User: The target is a type II toxin-antitoxin system PemK/MazF family toxin.

Target sequence: MTYDILGVYLVDFKANNIGGEMSGKHYALILSELSKKDYTLLAAPITSKKAGKKYRGGFTIDCTKYQKNPTHKKAFVKIRKMREISKSRIYGDKIYDLDVKDKEQLQKVFQKFFSFLDELDDIQIKAEGTF

Starting nanobody: QVQLVETGGGLVQPGGSLKLSCAASGSISSIFAMGWYRQAPGKQRELVATMLSFGGTRSEDSVKGRFTISRDNAKNTVYLQMNSLKPEDTAVYYCNAIDVSRGFRRYWGQGTQVTVSS

Computed backbone of the complex, before any changes:
């Protein structure tokens, strides 16, 4: 089964059922599906935003752009918590696709993150002979 | 583990073109980004272009408009189309992949030589 990259789906995280509209389930953003034959894919969990809590390593979406009656108006895409998940945890049809503005926010989050990784590689290259 | 195999390097005249390929194999289900770096003699390895799993790209300013990164998802292969090549593009070109499952571990290919000379 093929899933749309940057589509949002309902995912059963069994141990982390936070605010899902269907029993014990949680929304997640699909970030990669490398091949049809793989049984896993890369996804980032989405959580509802609560007043007074700080949210890091991701970006906020306005759920009212995508859903008529969302449980919460704002949600946080937890990019730093992205992980490989089994496709068997994904339920139902695609709920929505990210719009252009949210795709731009996603790209900014990753550019900041990857700039740090590039700097570490430069240090390792200068050390020469380190494996 | 992830294996990366680069092909397509060679000797080319200024103004010419080359297309590099990098095929990924092994445990690739958590690869999030693939791209190209290059290293000229006596210089540090530098970014050329990367492509994120969702299609976002980034390129070094000196290659924008001349180099294009692309991907064939069915083959798990990224390409670097290099046009209008200049002597300063001479370098070993390395494929890079980033695996999220172990703290964004980087994998590198062995490199392919690109030489631009008249």
């Amino acid at each position: 089964m093929t899933y749309d990259i940057l589509g949002v789906y309902l995912v059963d995280f069994k141990a982390n059922n936070i605010g899902g509209e269907m029993s014990g389930k949680h929304y997640a953003l699909i970030l990669s599906e490398l091949s049809k034959k793989d049984y896993t894919l890369l996804a980032a969990p989405i959580t509802s935003k609560k007043a007074g809590k700080k949210y890091r390593g991701g970006f906020t979406i306005d759920c009212t752009k995508y859903q008529k009656n969302p449980t919460h108006k704002k949600a946080f895409v937890k990019i730093r918590k992205m992980r490989e998940i089994s496709k068997s945890r994904i339920y139902g049809d695609k709920i929505y696709d990210l719009d252009v503005k949210d795709k731009e926010q996603l790209q900014k989050v990753f550019q900041k993150f990857f700039s740090f990784l590039d700097e570490l590689d430069d240090i390792q290259i200068k050390a020469e002979g380190t494996f | 583990q992830v294996q990366l195999v680069e092909t397509g390097g060679g000797l080319v005249q200024p103004g010419g073109s080359l297309k590099l390929s990098c095929a990924a194999s092994g445990s690739i289900s958590s690869i999030f980004a693939m791209g190209w770096y290059r290293q000229a003699p006596g210089k540090q390895r530098e970014l050329v272009a990367t492509m994120l799993s969702f299609g976002g790209t980034r390129s070094e300013d000196s290659v924008k408009g001349r180099f294009t990164i692309s991907r064939d998802n069915a083959k798990n292969t990224v390409y670097l189309q290099m046009n209008s090549l200049k002597p300063e593009d001479t370098a070993v070109y390395y494929c890079n992949a980033i695996d999220v499952s172990r703290g964004f571990r980087r994998y590198w290919g062995q490199g392919t030589q690109v030489t631009v000379s008249s």

Model: All structures and outcomes here are a model's predictions, unverified by measurement.

User: Numbering each chain sequentially, what does the binder swap S53T do?

Model: S53 sits in CDR2, with unknown contacts because the model cannot reliably place the starting binder. Predicted binding is about the same. Placement stays uncertain, and the start remains the working design.

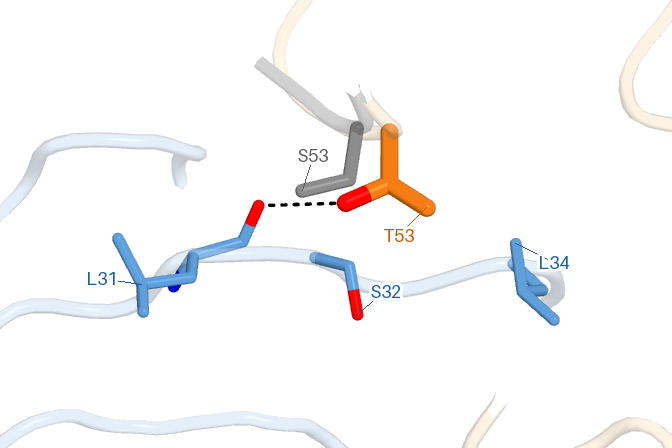
S53T near target L31, S32 and L34, with the old side chain gray, the new one orange and target residues blue. Throughout, dashed lines are the polar contacts of just the one model drawn; the text goes by what most predictions agree on, which may be fewer bonds.

User: What about L52K?

Model: L52, also in CDR2, has no known partners either. The variant is less likely to bind, by the model, and is dropped. It has no settled pose to explain why.

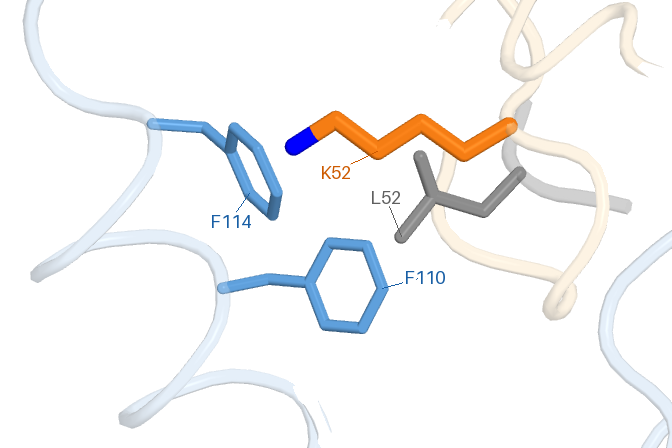
L52K near target F110 and F114.

User: And F54D?

Model: This replaces a CDR2 ring, its contacts also unknown, with a small acid. Predicted binding is weaker, so F54 stays. Losing hydrophobic surface may matter, but neither version docks reliably.

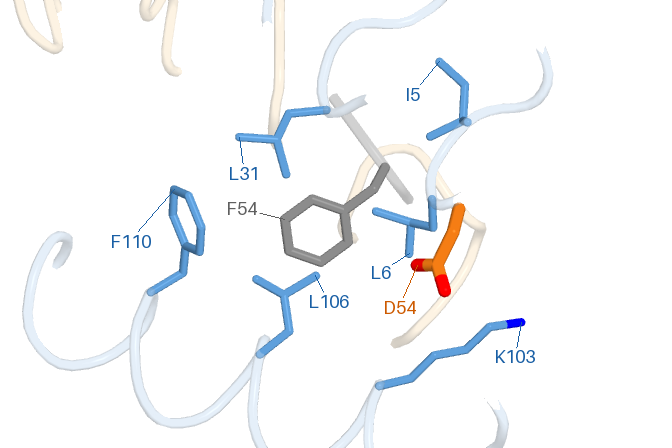
F54D with target I5, L6, L31, K103, L106 and F110.

User: What happens with S101R?

Model: S101 lies in CDR3, with no contacts to go on. Predicted binding is stronger, and the swap enters the working design. The binder now takes a definite pose, with R101 forming a salt bridge to target E84, which may help position the loop.

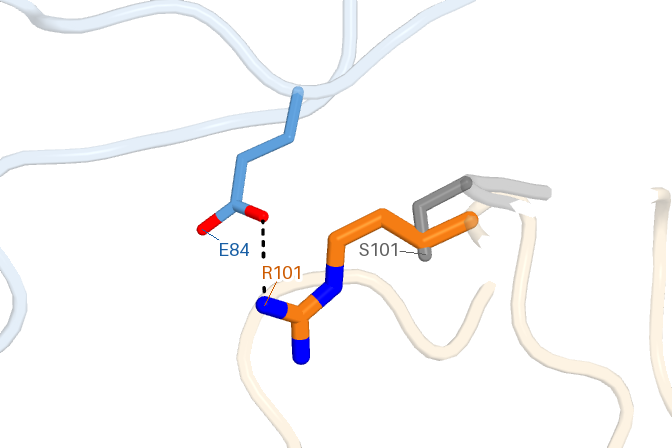
S101R beside target E84.

User: How does I98L fare?

Model: I98 in CDR3 rests against target F114 and L117, both on a helix. The model makes this variant far less likely to bind, so I98 stays. The pose becomes uncertain. Leucine is the same size but branches farther from the backbone, so shape probably matters here as well as hydrophobicity.

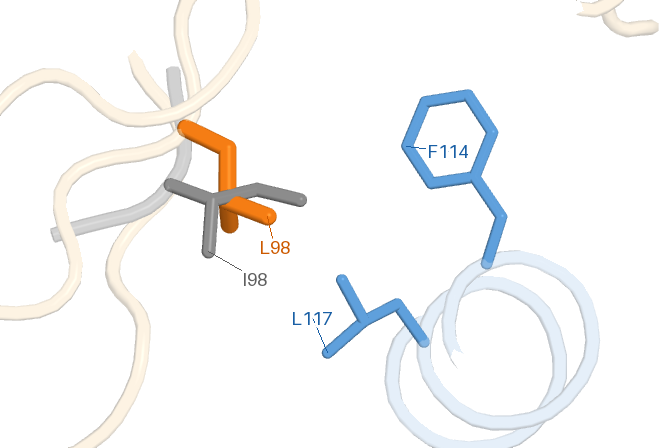
I98L with target F114 and L117.

User: What does L52Y do?

Model: Binder L52 now lies against target F110 and F114. Predicted binding is stronger with tyrosine, which is kept. Y52 touches the same pair, and a ring plausibly fits these aromatic neighbours better. Binder F54 gains a backbone-to-backbone hydrogen bond with target L31, and binder T57's backbone bonds to target Q107, although binder R58 loses its salt bridge to target D118.

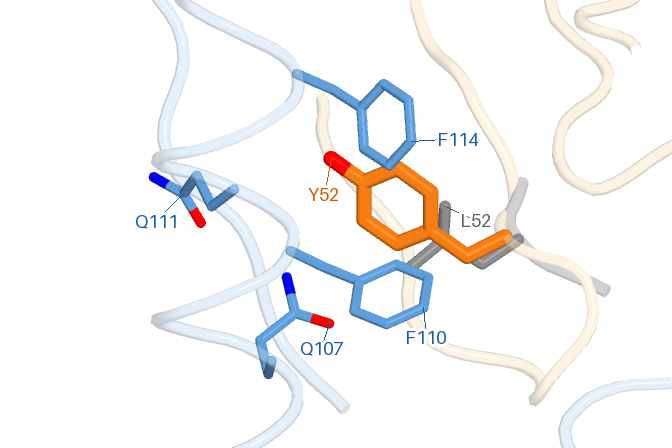
L52Y with target Q107, F110, Q111 and F114.

User: And S29R?

Model: S29 in CDR1 hydrogen-bonds to target E84. Predicted binding is much weaker, and the swap is discarded. R29 forms a salt bridge with target D38, but the pose shifts and binder framework residues Y37, Q44 and R45 lose contacts along target D122 to Q124. Accommodating the long side chain seems to cost more than the charge pair returns.

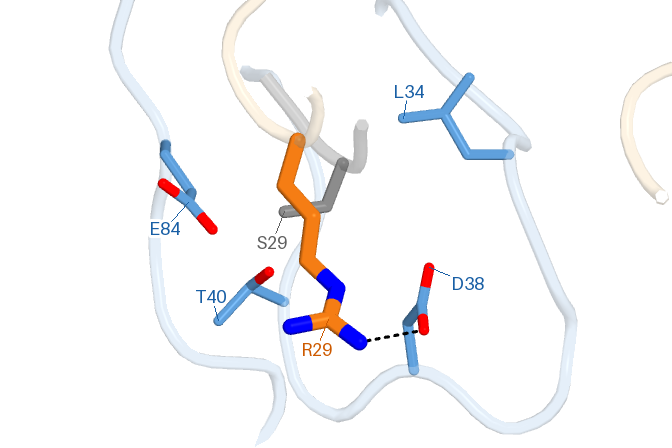
S29R with target L34, D38, T40 and E84.

User: What about S53A?

Model: Binder S53 hydrogen-bonds to the backbone of target L31 and touches target S32. By the model, the variant is more likely to bind, and it becomes the working design. A53 only grazes target L31, S32 and L42, while binder F32, L47 and Y52 gain contacts with target L117, F114 and Q111, respectively. Several hydrogen bonds go, including binder S29's to target E84. A methyl group may suit this partly hydrophobic spot better than a hydroxyl.

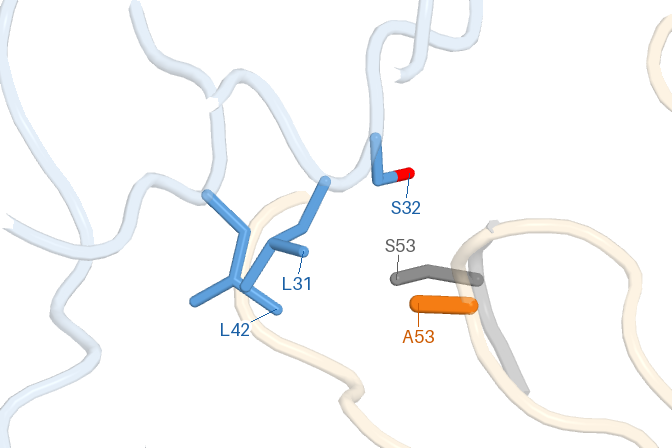
S53A with target L31, S32 and L42.

User: How does the trial of I28T+F32A+R58N go?

Model: In CDR1, I28 touches target L34, and F32 meets target M82, F110, F113, F114 and L117. R58 in CDR2 lies against target Q111. Together the swaps give stronger predicted binding, and all are carried forward.

T28 just brushes L34, A32 retains M82 and F114, and N58 still meets Q111. Binder S29 regains its bond to target E84, and binder V100 reaches target R83. Less bulk may let the loops settle differently, but this trial cannot credit any one swap.

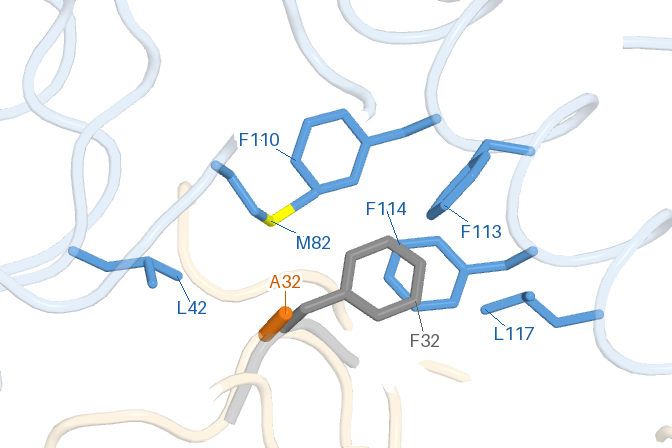
F32A with target L42, M82, F110, F113, F114 and L117.

User: And T28A+S30L+R101I?

Model: Binder T28 brushes target L34, while S30 in CDR1 touches target E84, the salt-bridge partner of binder R101. Predicted binding is far weaker, so none is kept. The binder adopts a different pose: A28 has no stable partner, L30 meets target F110, Q111 and I125, and I101 grazes target Q107. Making two of E84's polar neighbours hydrophobic may disfavor the earlier pose, though the effects cannot be separated.

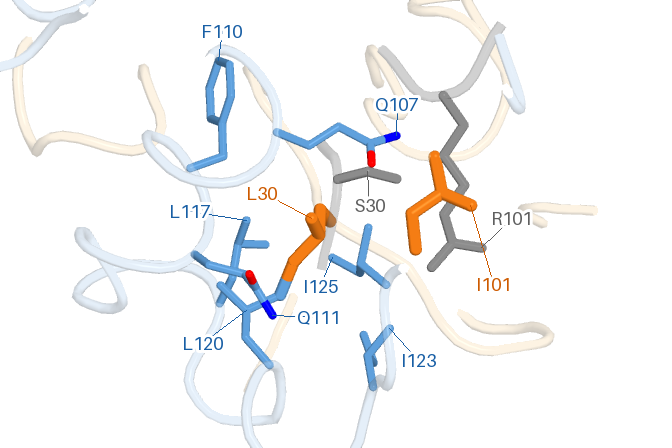
S30L+R101I, with the old binder laid onto the variant's pose, near target Q107, F110, Q111, L117, L120, I123 and I125.

User: What does A53G do?

Model: Binder A53 lightly touches target L31, S32 and L42. With glycine the design is much less likely to bind, by the model, so alanine stays. No reliable pose remains. Such light contacts hardly explain so large a loss, but glycine's flexibility may loosen CDR2.

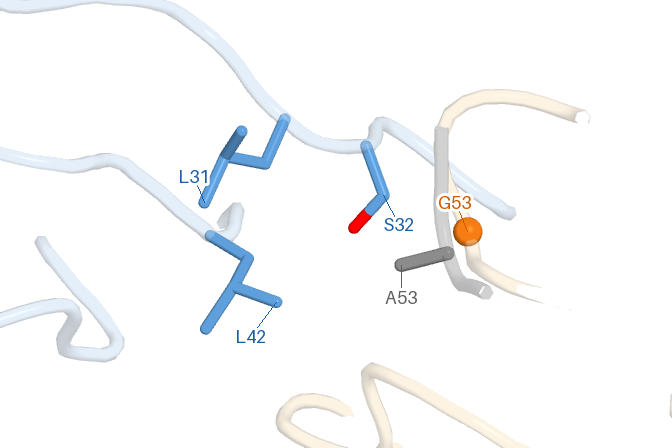
A53G laid onto the earlier design's pose, with target L31, S32 and L42.

User: What about going back with N58R?

Model: Binder N58 rests on target Q111. Predicted binding is essentially unchanged, and N58 stays. R58 keeps that contact and adds a hydrogen bond to target S115, to no evident benefit. This suggests the earlier combined gain owes more to I28T, F32A or both.

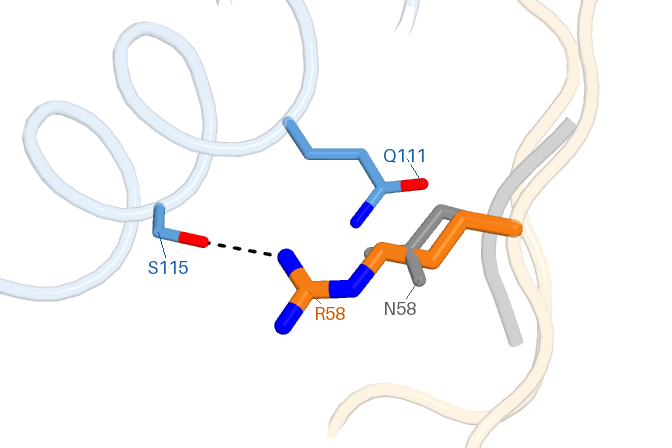
N58R with target Q111 and S115.

User: And N58D?

Model: This turns the binder amide touching target Q111 into an acid. Predicted binding is far weaker, and the swap is rejected. The model can no longer place the binder confidently. Since similarly sized asparagine and larger arginine both fit, negative charge is the likely problem.

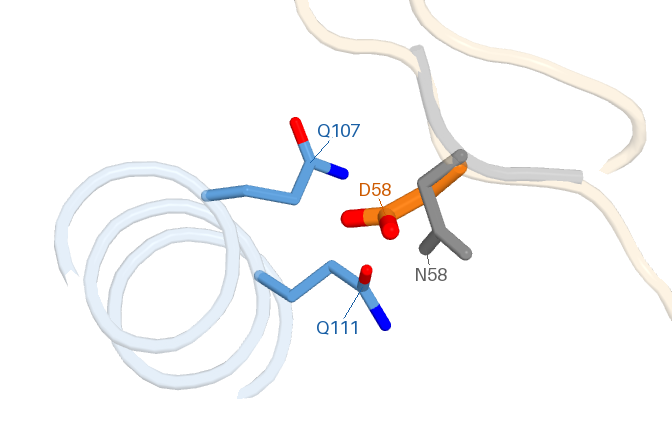
N58D laid onto the earlier design's pose, with target Q107 and Q111.

User: How does G56V+N58Y+R101S fare?

Model: G56 in CDR2 grazes target Q107, binder N58 touches target Q111, and binder R101 pairs with target E84. The model rates the combination less likely to bind, leaving the working design as it is.

V56 and Y58 rest on Q107 and Q111, but S101 has no lasting contact, and binder S29 and V100 lose target T40 and R83, respectively. Undoing S101R is a plausible cause, though the other swaps may contribute.

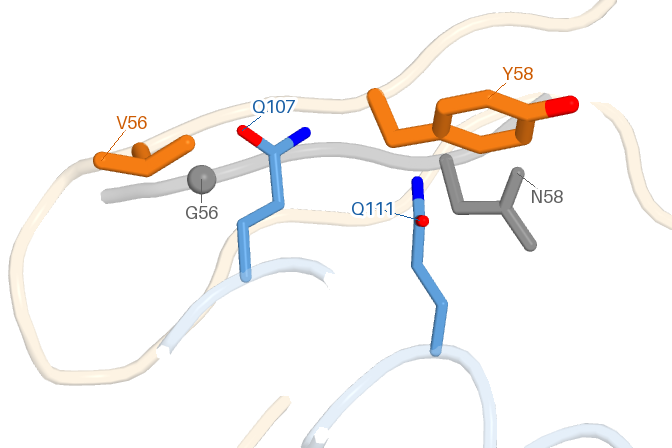
G56V+N58Y with target Q107 and Q111.

User: What happens with R101H?

Model: Binder R101 makes the salt bridge to target E84. The variant is about as likely to bind, by the model, and R101 is retained. H101 only brushes E84, so the salt bridge appears dispensable. A polar side chain with more reach than serine may be enough.

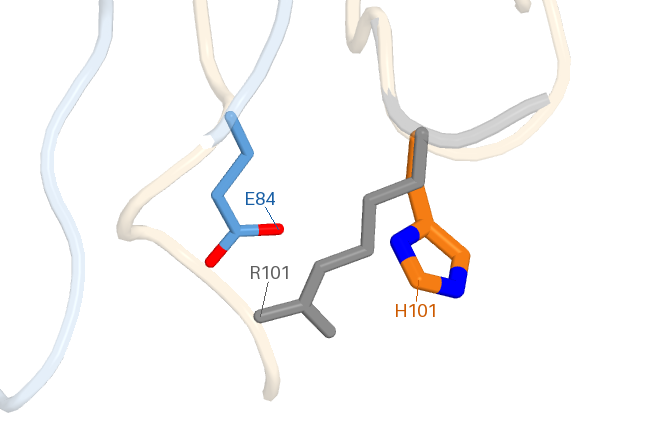
R101H beside target E84.

User: And Y52F?

Model: Binder Y52 lies against target Q107, F110 and F114. Predicted binding holds about level, so tyrosine stays. F52 keeps those partners and adds target Q111, suggesting that the ring matters more than its hydroxyl.

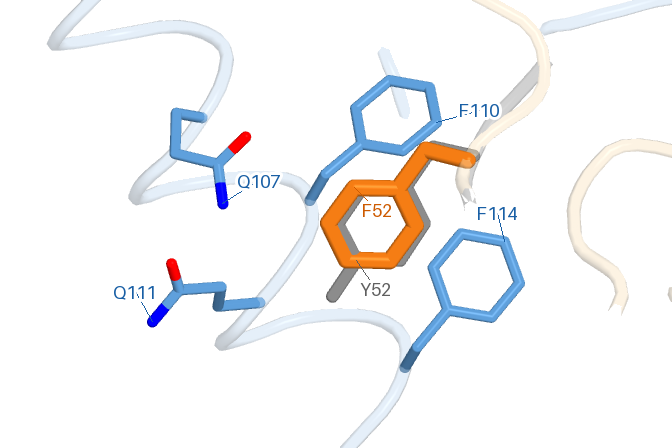
Y52F with target Q107, F110, Q111 and F114.

User: Which design comes out best, and what does this target want?

Model: The best carries I28T+F32A+L52Y+S53A+R58N+S101R. Its predicted binding is far stronger than the start's, and its interface is confidently modelled.

Final sequence: QVQLVETGGGLVQPGGSLKLSCAASGSTSSIAAMGWYRQAPGKQRELVATMYAFGGTNSEDSVKGRFTISRDNAKNTVYLQMNSLKPEDTAVYYCNAIDVRRGFRRYWGQGTQVTVSS

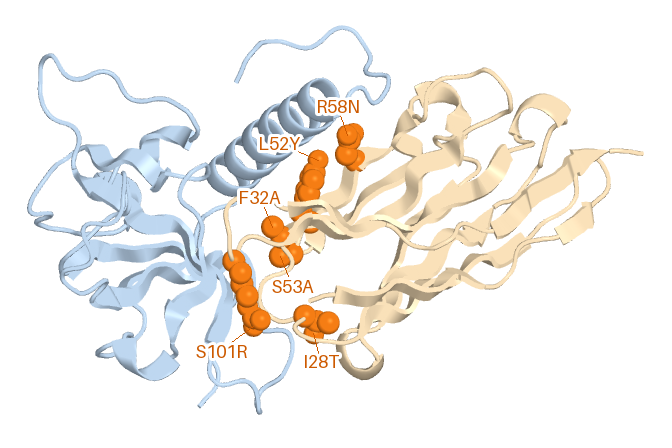
The whole final complex, with the target pale blue, the binder pale orange and side chains that differ from the start as orange spheres.

The predictions favor hydrophobic cover for the target's helical face at F110, F113, F114 and L117, and for nearby M82. The binder supplies it through an aromatic ring at 52, isoleucine at 98, and A32, F54, V100 and F104, with F54 also bonding to the backbone of target L31.

Around target E84, they favor polar binder residues: serines at 29 and 30, and arginine or histidine at 101. In CDR2, alanine suits 53, and asparagine or arginine suits 58. Binder Y37, Q44, R45 and W108 meet the target between D118 and Q124, where binder R106 forms salt bridges with target D118 and D121, though no trial varies these positions.

The predictions argue against lysine at binder position 52, glycine at 53, aspartate at 54 or 58, leucine at 98 and arginine at 29. Less certainly, they also disfavor hydrophobic side chains at 30 and 101, facing target E84.